Shaping a nanobody against flagellar protein FlbD

How does a binder grip a surface that mixes oily side chains, exposed backbone and charges of both signs? This site on the bacterial flagellar protein FlbD presents all three, and any polar group that loses its water needs a new partner. All structures and binding outcomes here come from computed models, not measurements.

The target sequence: MIRLSRFDGSTFYLNAEHIQAVESTPDTHILLTNGQRYVVRESAEEVAAAVIRYQREVRQPWHSGLTAYRGGLDRQS

The starting nanobody: DVQLVESGGGLVQPGGSLRLSCAASGDISSIDMLGWYRQAPGKQRELVATIVLDRFTIYADSVKGRFTISRDNAKNTVYLQMNSLRPEDTAVYYCNALRILPSGDELNYWGQGTLVTVSS

Predicted complex (target, then binder):
Amino acid sequence: MIRLSRFDGSTFYLNAEHIQAVESTPDTHILLTNGQRYVVRESAEEVAAAVIRYQREVRQPWHSGLTAYRGGLDRQS
Amino acid sequence: DVQLVESGGGLVQPGGSLRLSCAASGDISSIDMLGWYRQAPGKQRELVATIVLDRFTIYADSVKGRFTISRDNAKNTVYLQMNSLRPEDTAVYYCNALRILPSGDELNYWGQGTLVTVSS
């Protein structure tokens, strides 16, 4: 799940695995595979970064436990 | 490192089409986004289209419905099919690869750019 913000300032959680497309308009629109559409405050690039972070944690459950222990344990560069 | 090699730019009439190619090589297993930005004279570089984690796409509203991004995973090549070209599409198009480190730091890789000119 990734946390996103509505324009009223409220937050909600979205299943990143259901994202079909993101549109970069004055506002960011997220289209889900079921046809639902959300408008969020985050930029399209911020949404992408959130999905990338989520995917990294799900793909590596061992590292997901260590992600809360942030000390550069698994740096990529 | 990551190397990006672009091709396909040129001069085209309004309403015409072009297909850009970008081949990615090097340490590409760590790339999170691969796609296209453009920069018109006197303007800031802007996102055109990109593929995220080989799972979904982002398009700028200005190109939605006219441009299509696709990827050949066997060749690690991303394509931008540009249809119904307009003079405002004139820009240098840059291939971009993004790696997001666990720290949250972003590493961007850029090609040299390929010029697309739409003029009658």
């Amino acid at each position: 799940m990734i946390r996103l913000s509505r324009f009223d300032g409220s937050t909600f959680y979205l299943n990143a695995e259901h994202i079909q497309a993101v549109e970069s308009t004055p506002d960011t629109h997220i289209l889900l595979t079921n046809g639902q559409r959300y408008v969020v405050r985050e930029s399209a690039e911020e949404v992408a970064a959130a999905v990338i972070r989520y995917q990294r944690e799900v793909r590596q459950p061992w590292h997901s436990g260590l992600t809360a222990y942030r000390g550069g344990l698994d740096r990529q560069s | 490192d990551v190397q990006l090699v672009e091709s396909g730019g040129g001069l085209v009439q309004p309403g015409g089409s072009l297909r850009l190619s970008c081949a990615a090589s090097g340490d590409i297993s760590s790339i999170d986004m691969l796609g296209w930005y453009r920069q018109a004279p006197g303007k800031q570089r802007e996102l055109v289209a990109t593929i995220v984690l080989d799972r979904f796409t982002i398009y700028a509203d200005s190109v939605k419905g006219r441009f299509t991004i696709s990827r050949d995973n066997a060749k690690n090549t991303v394509y931008l099919q540009m249809n119904s070209l307009r003079p405002e599409d004139t820009a240098v198009y840059y291939c971009n690869a993004l790696r997001i480190l666990p720290s949250g730091d972003e590493l961007n890789y850029w090609g040299q750019g390929t010029l697309v000119t739409v003029s009658s």

Numbering runs sequentially along each chain, not by an antibody scheme. Every replacement is made in the binder, on the baseline, meaning the best design so far.

Round 1. Tyr59, in the binder's CDR2 loop, forms backbone hydrogen bonds with target Val22 and Ser24. Does Tyr59→Trp gain or lose predicted affinity?

Result: It gains predicted affinity and becomes the baseline. The backbone pairing persists, with added hydrogen bonds from Trp59 to target Ser24 and from binder Asp61 to target Thr25. The larger ring may help indirectly, by settling this stretch against the target strand.

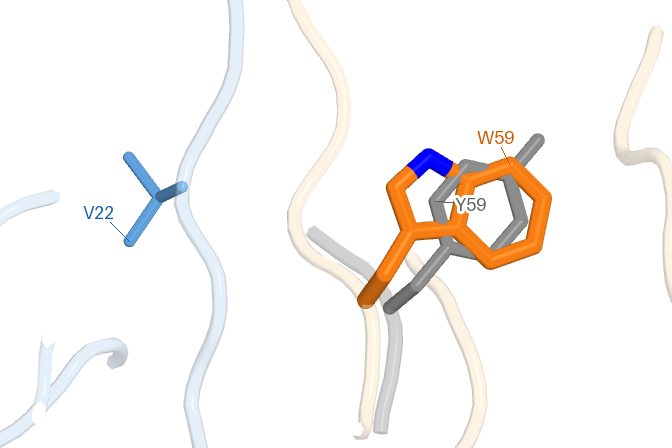
Tyr59→Trp beside target Val22, with the old side chain gray, the new one orange and the target blue. Throughout, dashed lines are the polar contacts of just the one model drawn; the discussion ignores those that don't recur across predictions.

Round 2. Binder Met33 rests against target Ala48 and Ile52, and binder Ile58 against target Val22 and Ala44. Would you keep or drop Met33→Tyr/Ile58→Leu?

Result: Drop it; predicted binding suffers badly, and no reliable complex emerges. A rigid tyrosine may not fit where flexible methionine does, but this round cannot separate the replacements.

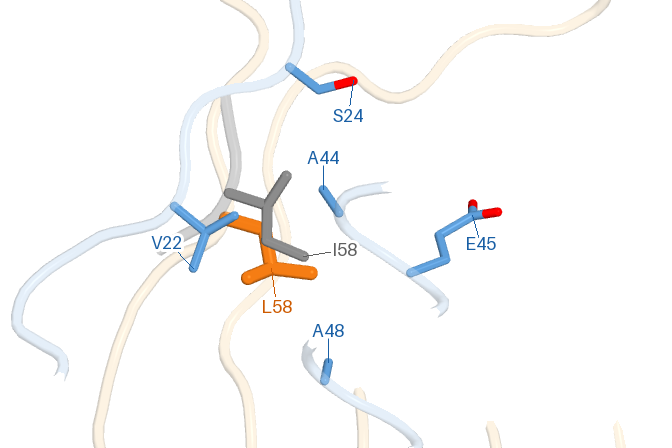
Ile58→Leu with target Val22, Ser24, Ala44, Glu45 and Ala48.

Round 3. Binder Leu34 and Arg99 make no lasting target contact, while Trp59 pairs with the target strand. Does Leu34→Met/Trp59→Tyr/Arg99→Gly raise predicted binding?

Result: It doesn't; modelled binding falls, and the baseline stays. Met34 and Gly99 remain out of contact, and Tyr59 lacks the extra bond to target Ser24, although binder Ile100 now reaches target Arg53. Undoing the first gain plausibly contributes.

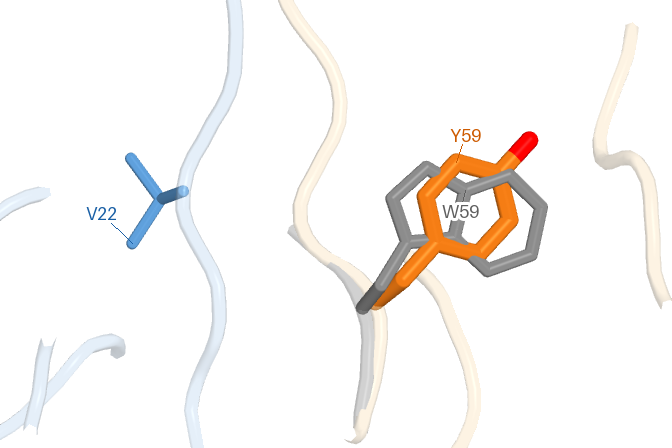
Trp59→Tyr beside target Val22.

Round 4. Binder Leu53 nestles against Val51, Ile52 and Gln55 on the target helix. Is Leu53→Val a help, a hindrance or neither?

Result: A predicted hindrance, so it is set aside. Valine only grazes those residues, and the binder shifts. Hydrophobic character seems insufficient here without leucine's reach.

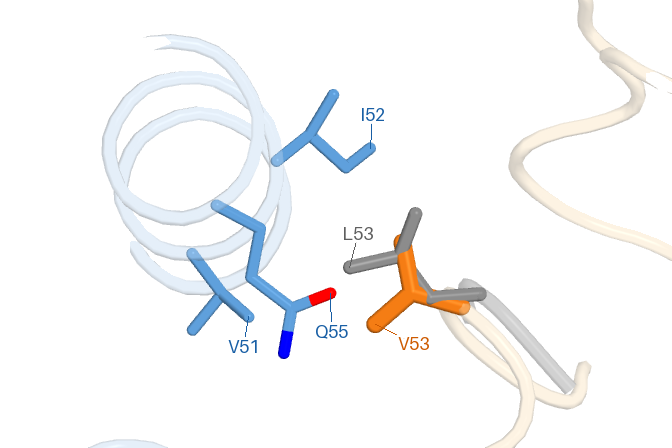
Leu53→Val with target Val51, Ile52 and Gln55.

Round 5. Binder Asp32 touches target Ile52 and forms a salt bridge with target Arg56, while binder Leu53 lies against the same helix. Does Asp32→Val/Leu53→Phe gain or lose predicted affinity?

Result: It loses much of its predicted affinity and is dropped, with no dependable placement on the target. Valine cannot form the salt bridge and phenylalanine may crowd the helix; either could be responsible.

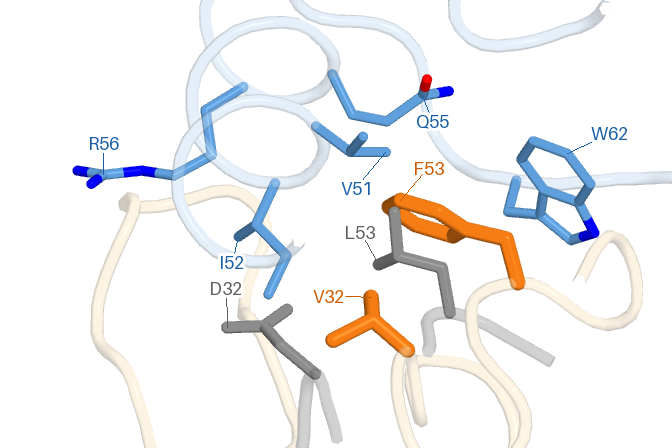
Asp32→Val/Leu53→Phe with target Val51, Ile52, Gln55, Arg56 and Trp62.

Round 6. Binder Val52 sits against target Ala48 and Ile52. Would you keep or drop Val52→Ser?

Result: Drop it; computed binding suffers severely, and the model cannot place the binder with confidence. Serine probably fails because it offers less nonpolar surface and brings a hydroxyl to side chains that cannot hydrogen-bond with it.

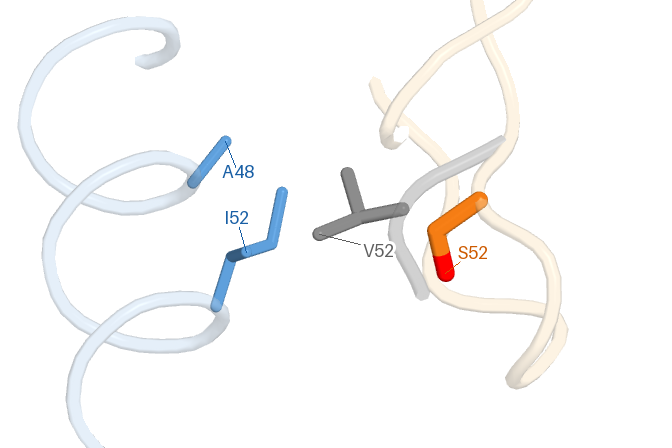
Val52→Ser with target Ala48 and Ile52.

Round 7. Binder Ile58 contacts target Val22 and Ala44, while Leu101 in CDR3 brushes target Arg56. Does Ile58→Leu/Leu101→Thr raise predicted binding?

Result: It does in the model, and both enter the baseline. Leu58 also reaches target Ala48, perhaps because its branching suits the space, while Thr101 stays peripheral. Binder Phe56 and Ile100 pick up target Gln20 and Arg53, respectively, and the added bonds of round 1 give way to backbone pairing between binder Asp61 and target Ser24. Neither replacement earns sole credit, but Met33→Tyr now looks the likelier culprit in round 2.

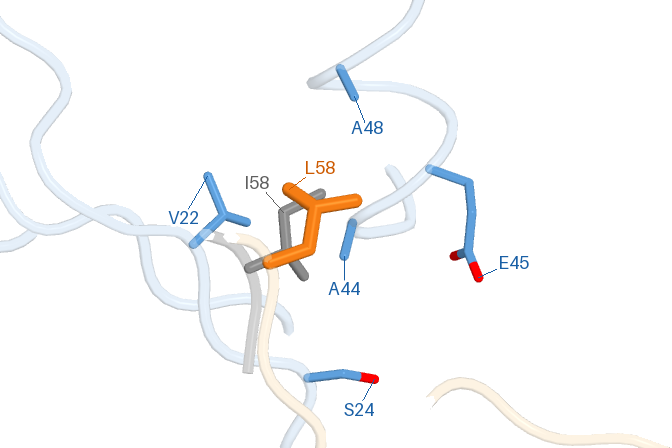
Ile58→Leu among target Val22, Ser24, Ala44, Glu45 and Ala48.

Round 8. Binder Thr57 pairs with the backbone of target Val22, and binder Gly104 has a backbone hydrogen bond with target Arg53. What is your verdict on Thr57→Ala/Gly104→Asp: help, hindrance or neither?

Result: Neither, really; predicted binding is about level, so the baseline stands. The binder shifts, but Ala57 keeps the pairing, which needs no particular side chain. Asp104 lies against target Arg53 without forming a salt bridge.

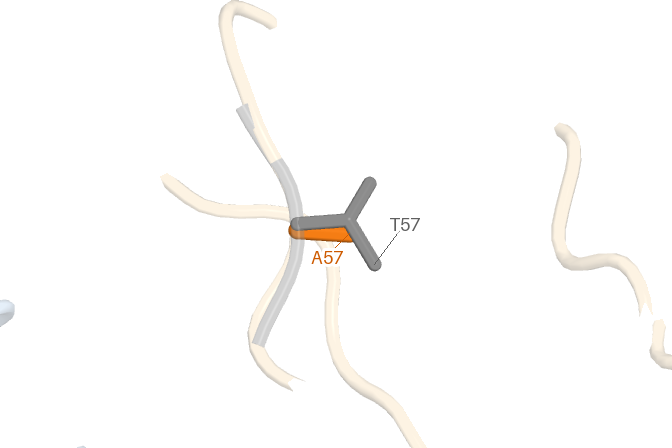
Thr57→Ala, with no target residue near enough to draw.

Round 9. Binder Leu53 touches the target helix and Thr57 the strand, while Ile100 contacts target Ala49, Ile52, Arg53 and Arg56. Does Leu53→Met/Thr57→Ile/Ile100→Phe gain or lose predicted affinity?

Result: It loses predicted affinity and is discarded. Met53 and Ile57 preserve the old contacts, but target Arg53 loses its packing with binder position 100, its hydrogen bond with Gly104 and its salt bridge with Glu106. The ring may disturb CDR3, though it is not tested alone.

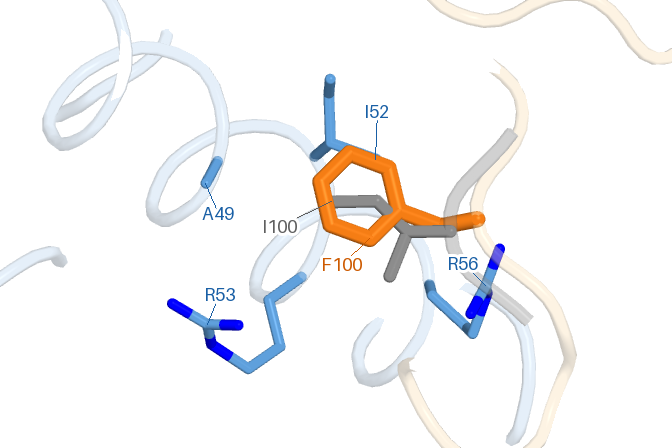
Ile100→Phe with target Ala49, Ile52, Arg53 and Arg56.

Round 10. Binder Phe56 covers target Ile19, Gln20, Val22 and Val51, and binder Leu58 meets target Val22, Ala44 and Ala48. Would you keep or drop Phe56→Leu/Leu58→Phe?

Result: Drop it; expected binding falls sharply. Phe58 adds target Val47, but Leu56 loses target Val22 and binder Val52 loses target Ala48. The swap leaves composition unchanged, so where the bulk sits appears to matter.

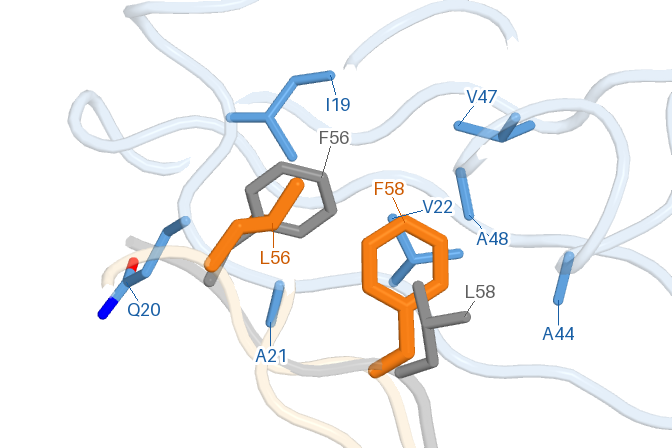
Phe56→Leu/Leu58→Phe with target Ile19, Gln20, Val22, Ala44, Val47 and Ala48.

Round 11. Binder Thr57 and Gly104 make backbone hydrogen bonds with target Val22 and Arg53, respectively, while binder Leu98 has no stable contact. Does Thr57→Ile/Leu98→Phe/Gly104→Asp raise predicted binding?

Result: It does, by prediction, and all three join the baseline. Ile57 keeps the pairing, Phe98 reaches target Ile52, and Asp104 forms salt bridges with target Arg53 and Arg56. Binder Thr101 adds a backbone bond to the latter. Since Asp104 brings no net gain in round 8, any benefit from it may depend on its companions.

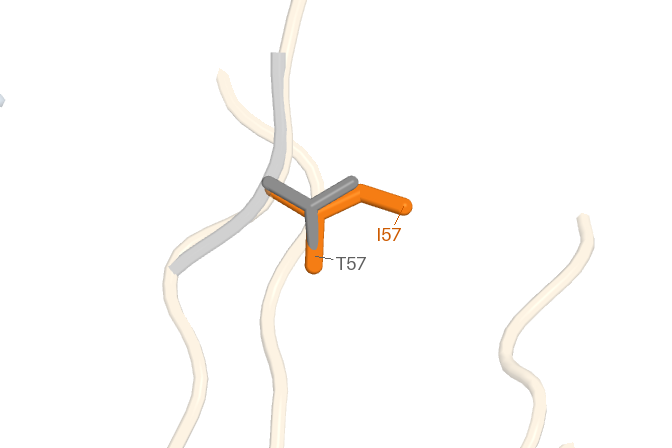
Thr57→Ile, with no target residue close enough to show.

Round 12. Binder Phe98 leans on target Ile52. Is Phe98→Val a help, a hindrance or neither?

Result: A hindrance to modelled binding, so Phe98 stays. Valine makes no lasting contact, and target Arg53 parts from binder Ile100 and Glu106. The ring probably both covers the helix and supports the surrounding loop.

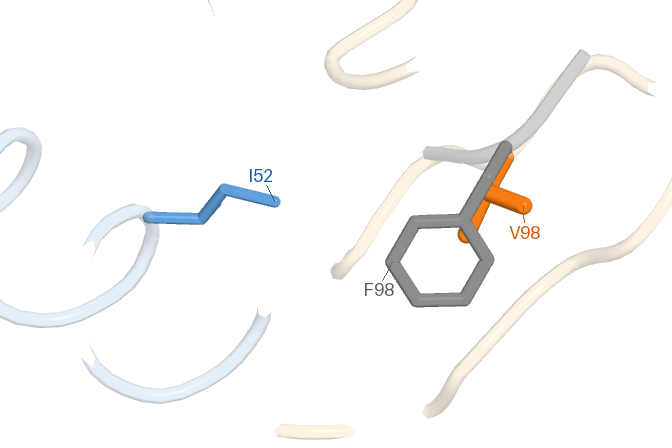
Phe98→Val beside target Ile52.

Round 13. Binder Arg55 hydrogen-bonds to the backbone of target Ala16, binder Phe56 spans strand and helix, and binder Thr101 bonds to target Arg56. Does Arg55→Leu/Phe56→Thr/Thr101→Trp gain or lose predicted affinity?

Result: It loses predicted affinity heavily and is dropped. With no trustworthy complex to inspect, the cause is uncertain, though removing a hydrogen-bond donor and a broad aromatic contact together is probably costly.

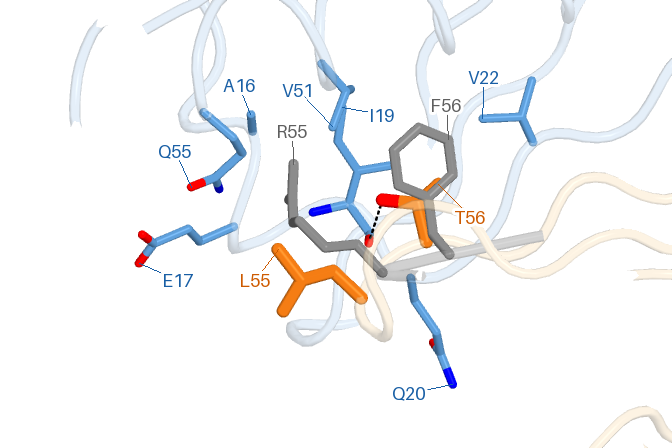
Arg55→Leu/Phe56→Thr with target Ala16, Glu17, Ile19, Gln20, Val22, Val51 and Gln55.

Round 14. Binder Ile100 fits against target Ala49, Ile52, Arg53 and Arg56. Would you keep or drop Ile100→Tyr?

Result: Drop it; predicted binding suffers greatly. Tyrosine misses target Ala49, and binder Asp104 and Glu106 lose their salt bridges to target Arg53. As in round 9, an aromatic ring here seems to upset the pairing around that arginine.

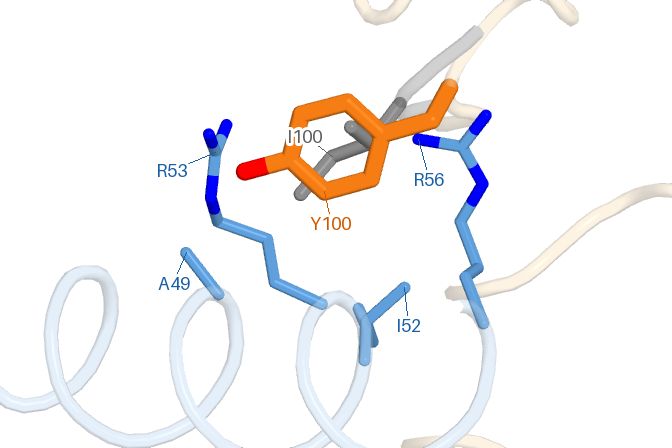
Ile100→Tyr with target Ala49, Ile52, Arg53 and Arg56.

Round 15. Binder Pro102 lightly touches target Arg56. Does Pro102→Ala raise predicted binding?

Result: It doesn't; computed binding is essentially flat, and the baseline keeps proline. Alanine has no persistent contact, suggesting that neither the light touch nor proline's rigidity contributes much.

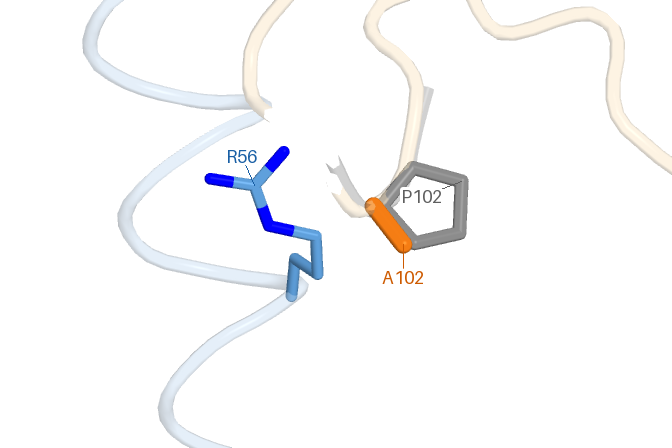
Pro102→Ala beside target Arg56.

Round 16. Binder Trp59 pairs with target Val22 and Ser24, and binder Phe98 contacts target Ile52. How do you judge Trp59→Tyr/Phe98→Leu: help, hindrance or neither?

Result: A predicted hindrance, and not carried forward. Tyr59 keeps the pairing and also meets target Ala21, Val22, Glu23, Gly71 and Gly72, but Leu98 loses touch with the target. That loss may outweigh the new contacts, though either reversal could contribute.

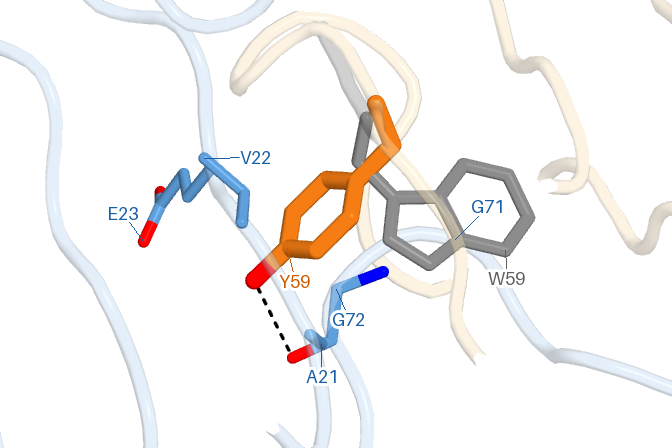
Trp59→Tyr with target Ala21, Val22, Glu23, Gly71 and Gly72, the old binder overlaid on the new pose.

Round 17. Binder Phe56 and Leu58 both bridge target Val22 and the helix, while binder Pro102 skims target Arg56. Does Phe56→Tyr/Leu58→Gly/Pro102→Ile gain or lose predicted affinity?

Result: It loses a great deal of predicted affinity and is discarded. Tyr56 hydrogen-bonds to target Gln55 but leaves target Gln20 and Val22. Gly58 scarcely reaches that valine, and Ile102 stays marginal. Lost nonpolar packing is a likely cause, though the blame cannot be apportioned.

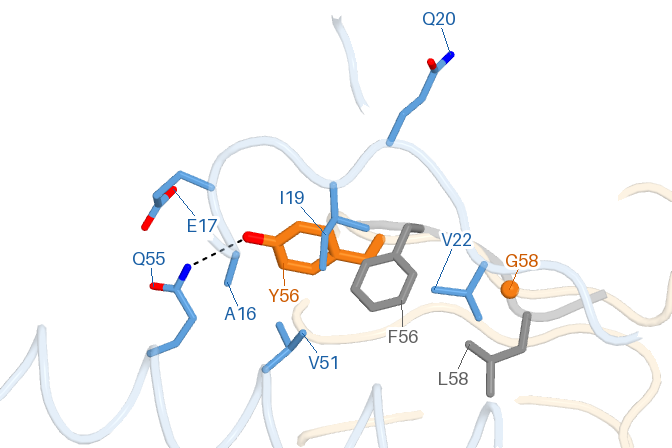
Phe56→Tyr/Leu58→Gly with target Ala16, Glu17, Ile19, Gln20, Val22, Val51 and Gln55.

Round 18. Binder Ile57 pairs with the backbone of target Val22, and binder Phe98 rests on target Ile52. Would you keep or drop Ile57→Val/Phe98→Leu?

Result: Drop it; modelled binding suffers. Val57 preserves the pairing, whereas Leu98 again falls out of contact. Together with rounds 12 and 16, this points to the missing ring.

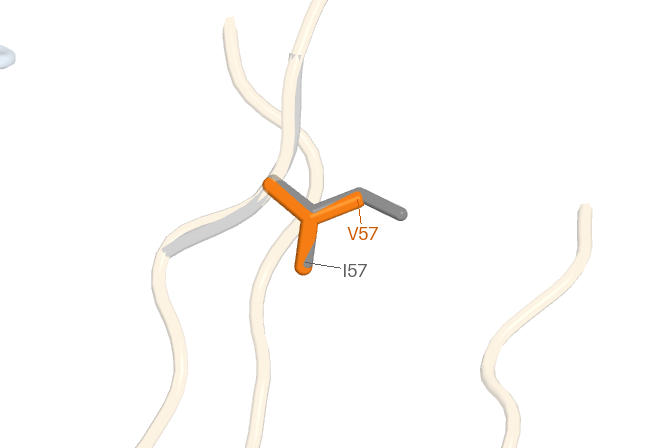
Ile57→Val, with no target residue near enough to appear.

The best design overall comes from round 11 and is predicted to bind far better than the start, with a confidently modelled interface. It carries Thr57→Ile/Ile58→Leu/Tyr59→Trp/Leu98→Phe/Leu101→Thr/Gly104→Asp.

Its sequence: DVQLVESGGGLVQPGGSLRLSCAASGDISSIDMLGWYRQAPGKQRELVATIVLDRFILWADSVKGRFTISRDNAKNTVYLQMNSLRPEDTAVYYCNAFRITPSDDELNYWGQGTLVTVSS

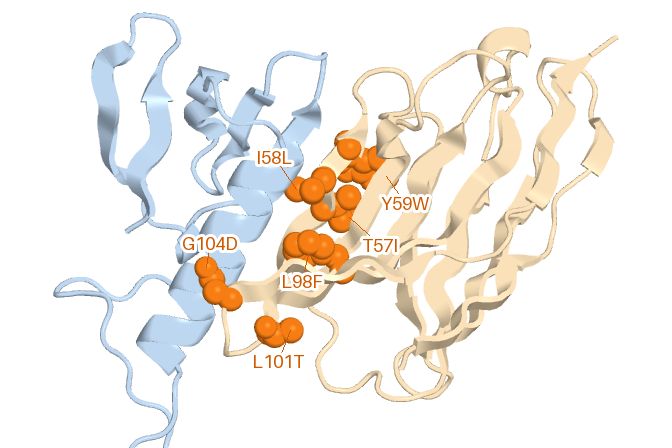
The whole final complex, with the target pale blue, the binder pale orange and side chains that differ from the start as orange spheres.

What does FlbD want from a binder? The predictions favor closely fitted nonpolar side chains over target Ala48, Val51 and Ile52, supplied by binder Met33, Val52, Leu53, an aromatic Phe98 and a branched, aliphatic Ile100. Binder Phe56 and Leu58 extend that cover to target Val22. Binder positions 57, 59 and 61 pair with the target strand through their backbones, with 57 apparently tolerant and tryptophan preferred to tyrosine at 59. Acidic binder residues at 104 and 106 complement target Arg53 and Arg56.

The predictions disfavor a small polar residue at binder position 52, shorter side chains at 53 or 98, and an aromatic ring at 100. On the less certain evidence of combined replacements, they also argue against giving up Phe56, putting glycine or phenylalanine at 58, and adding rings at 33 or 53.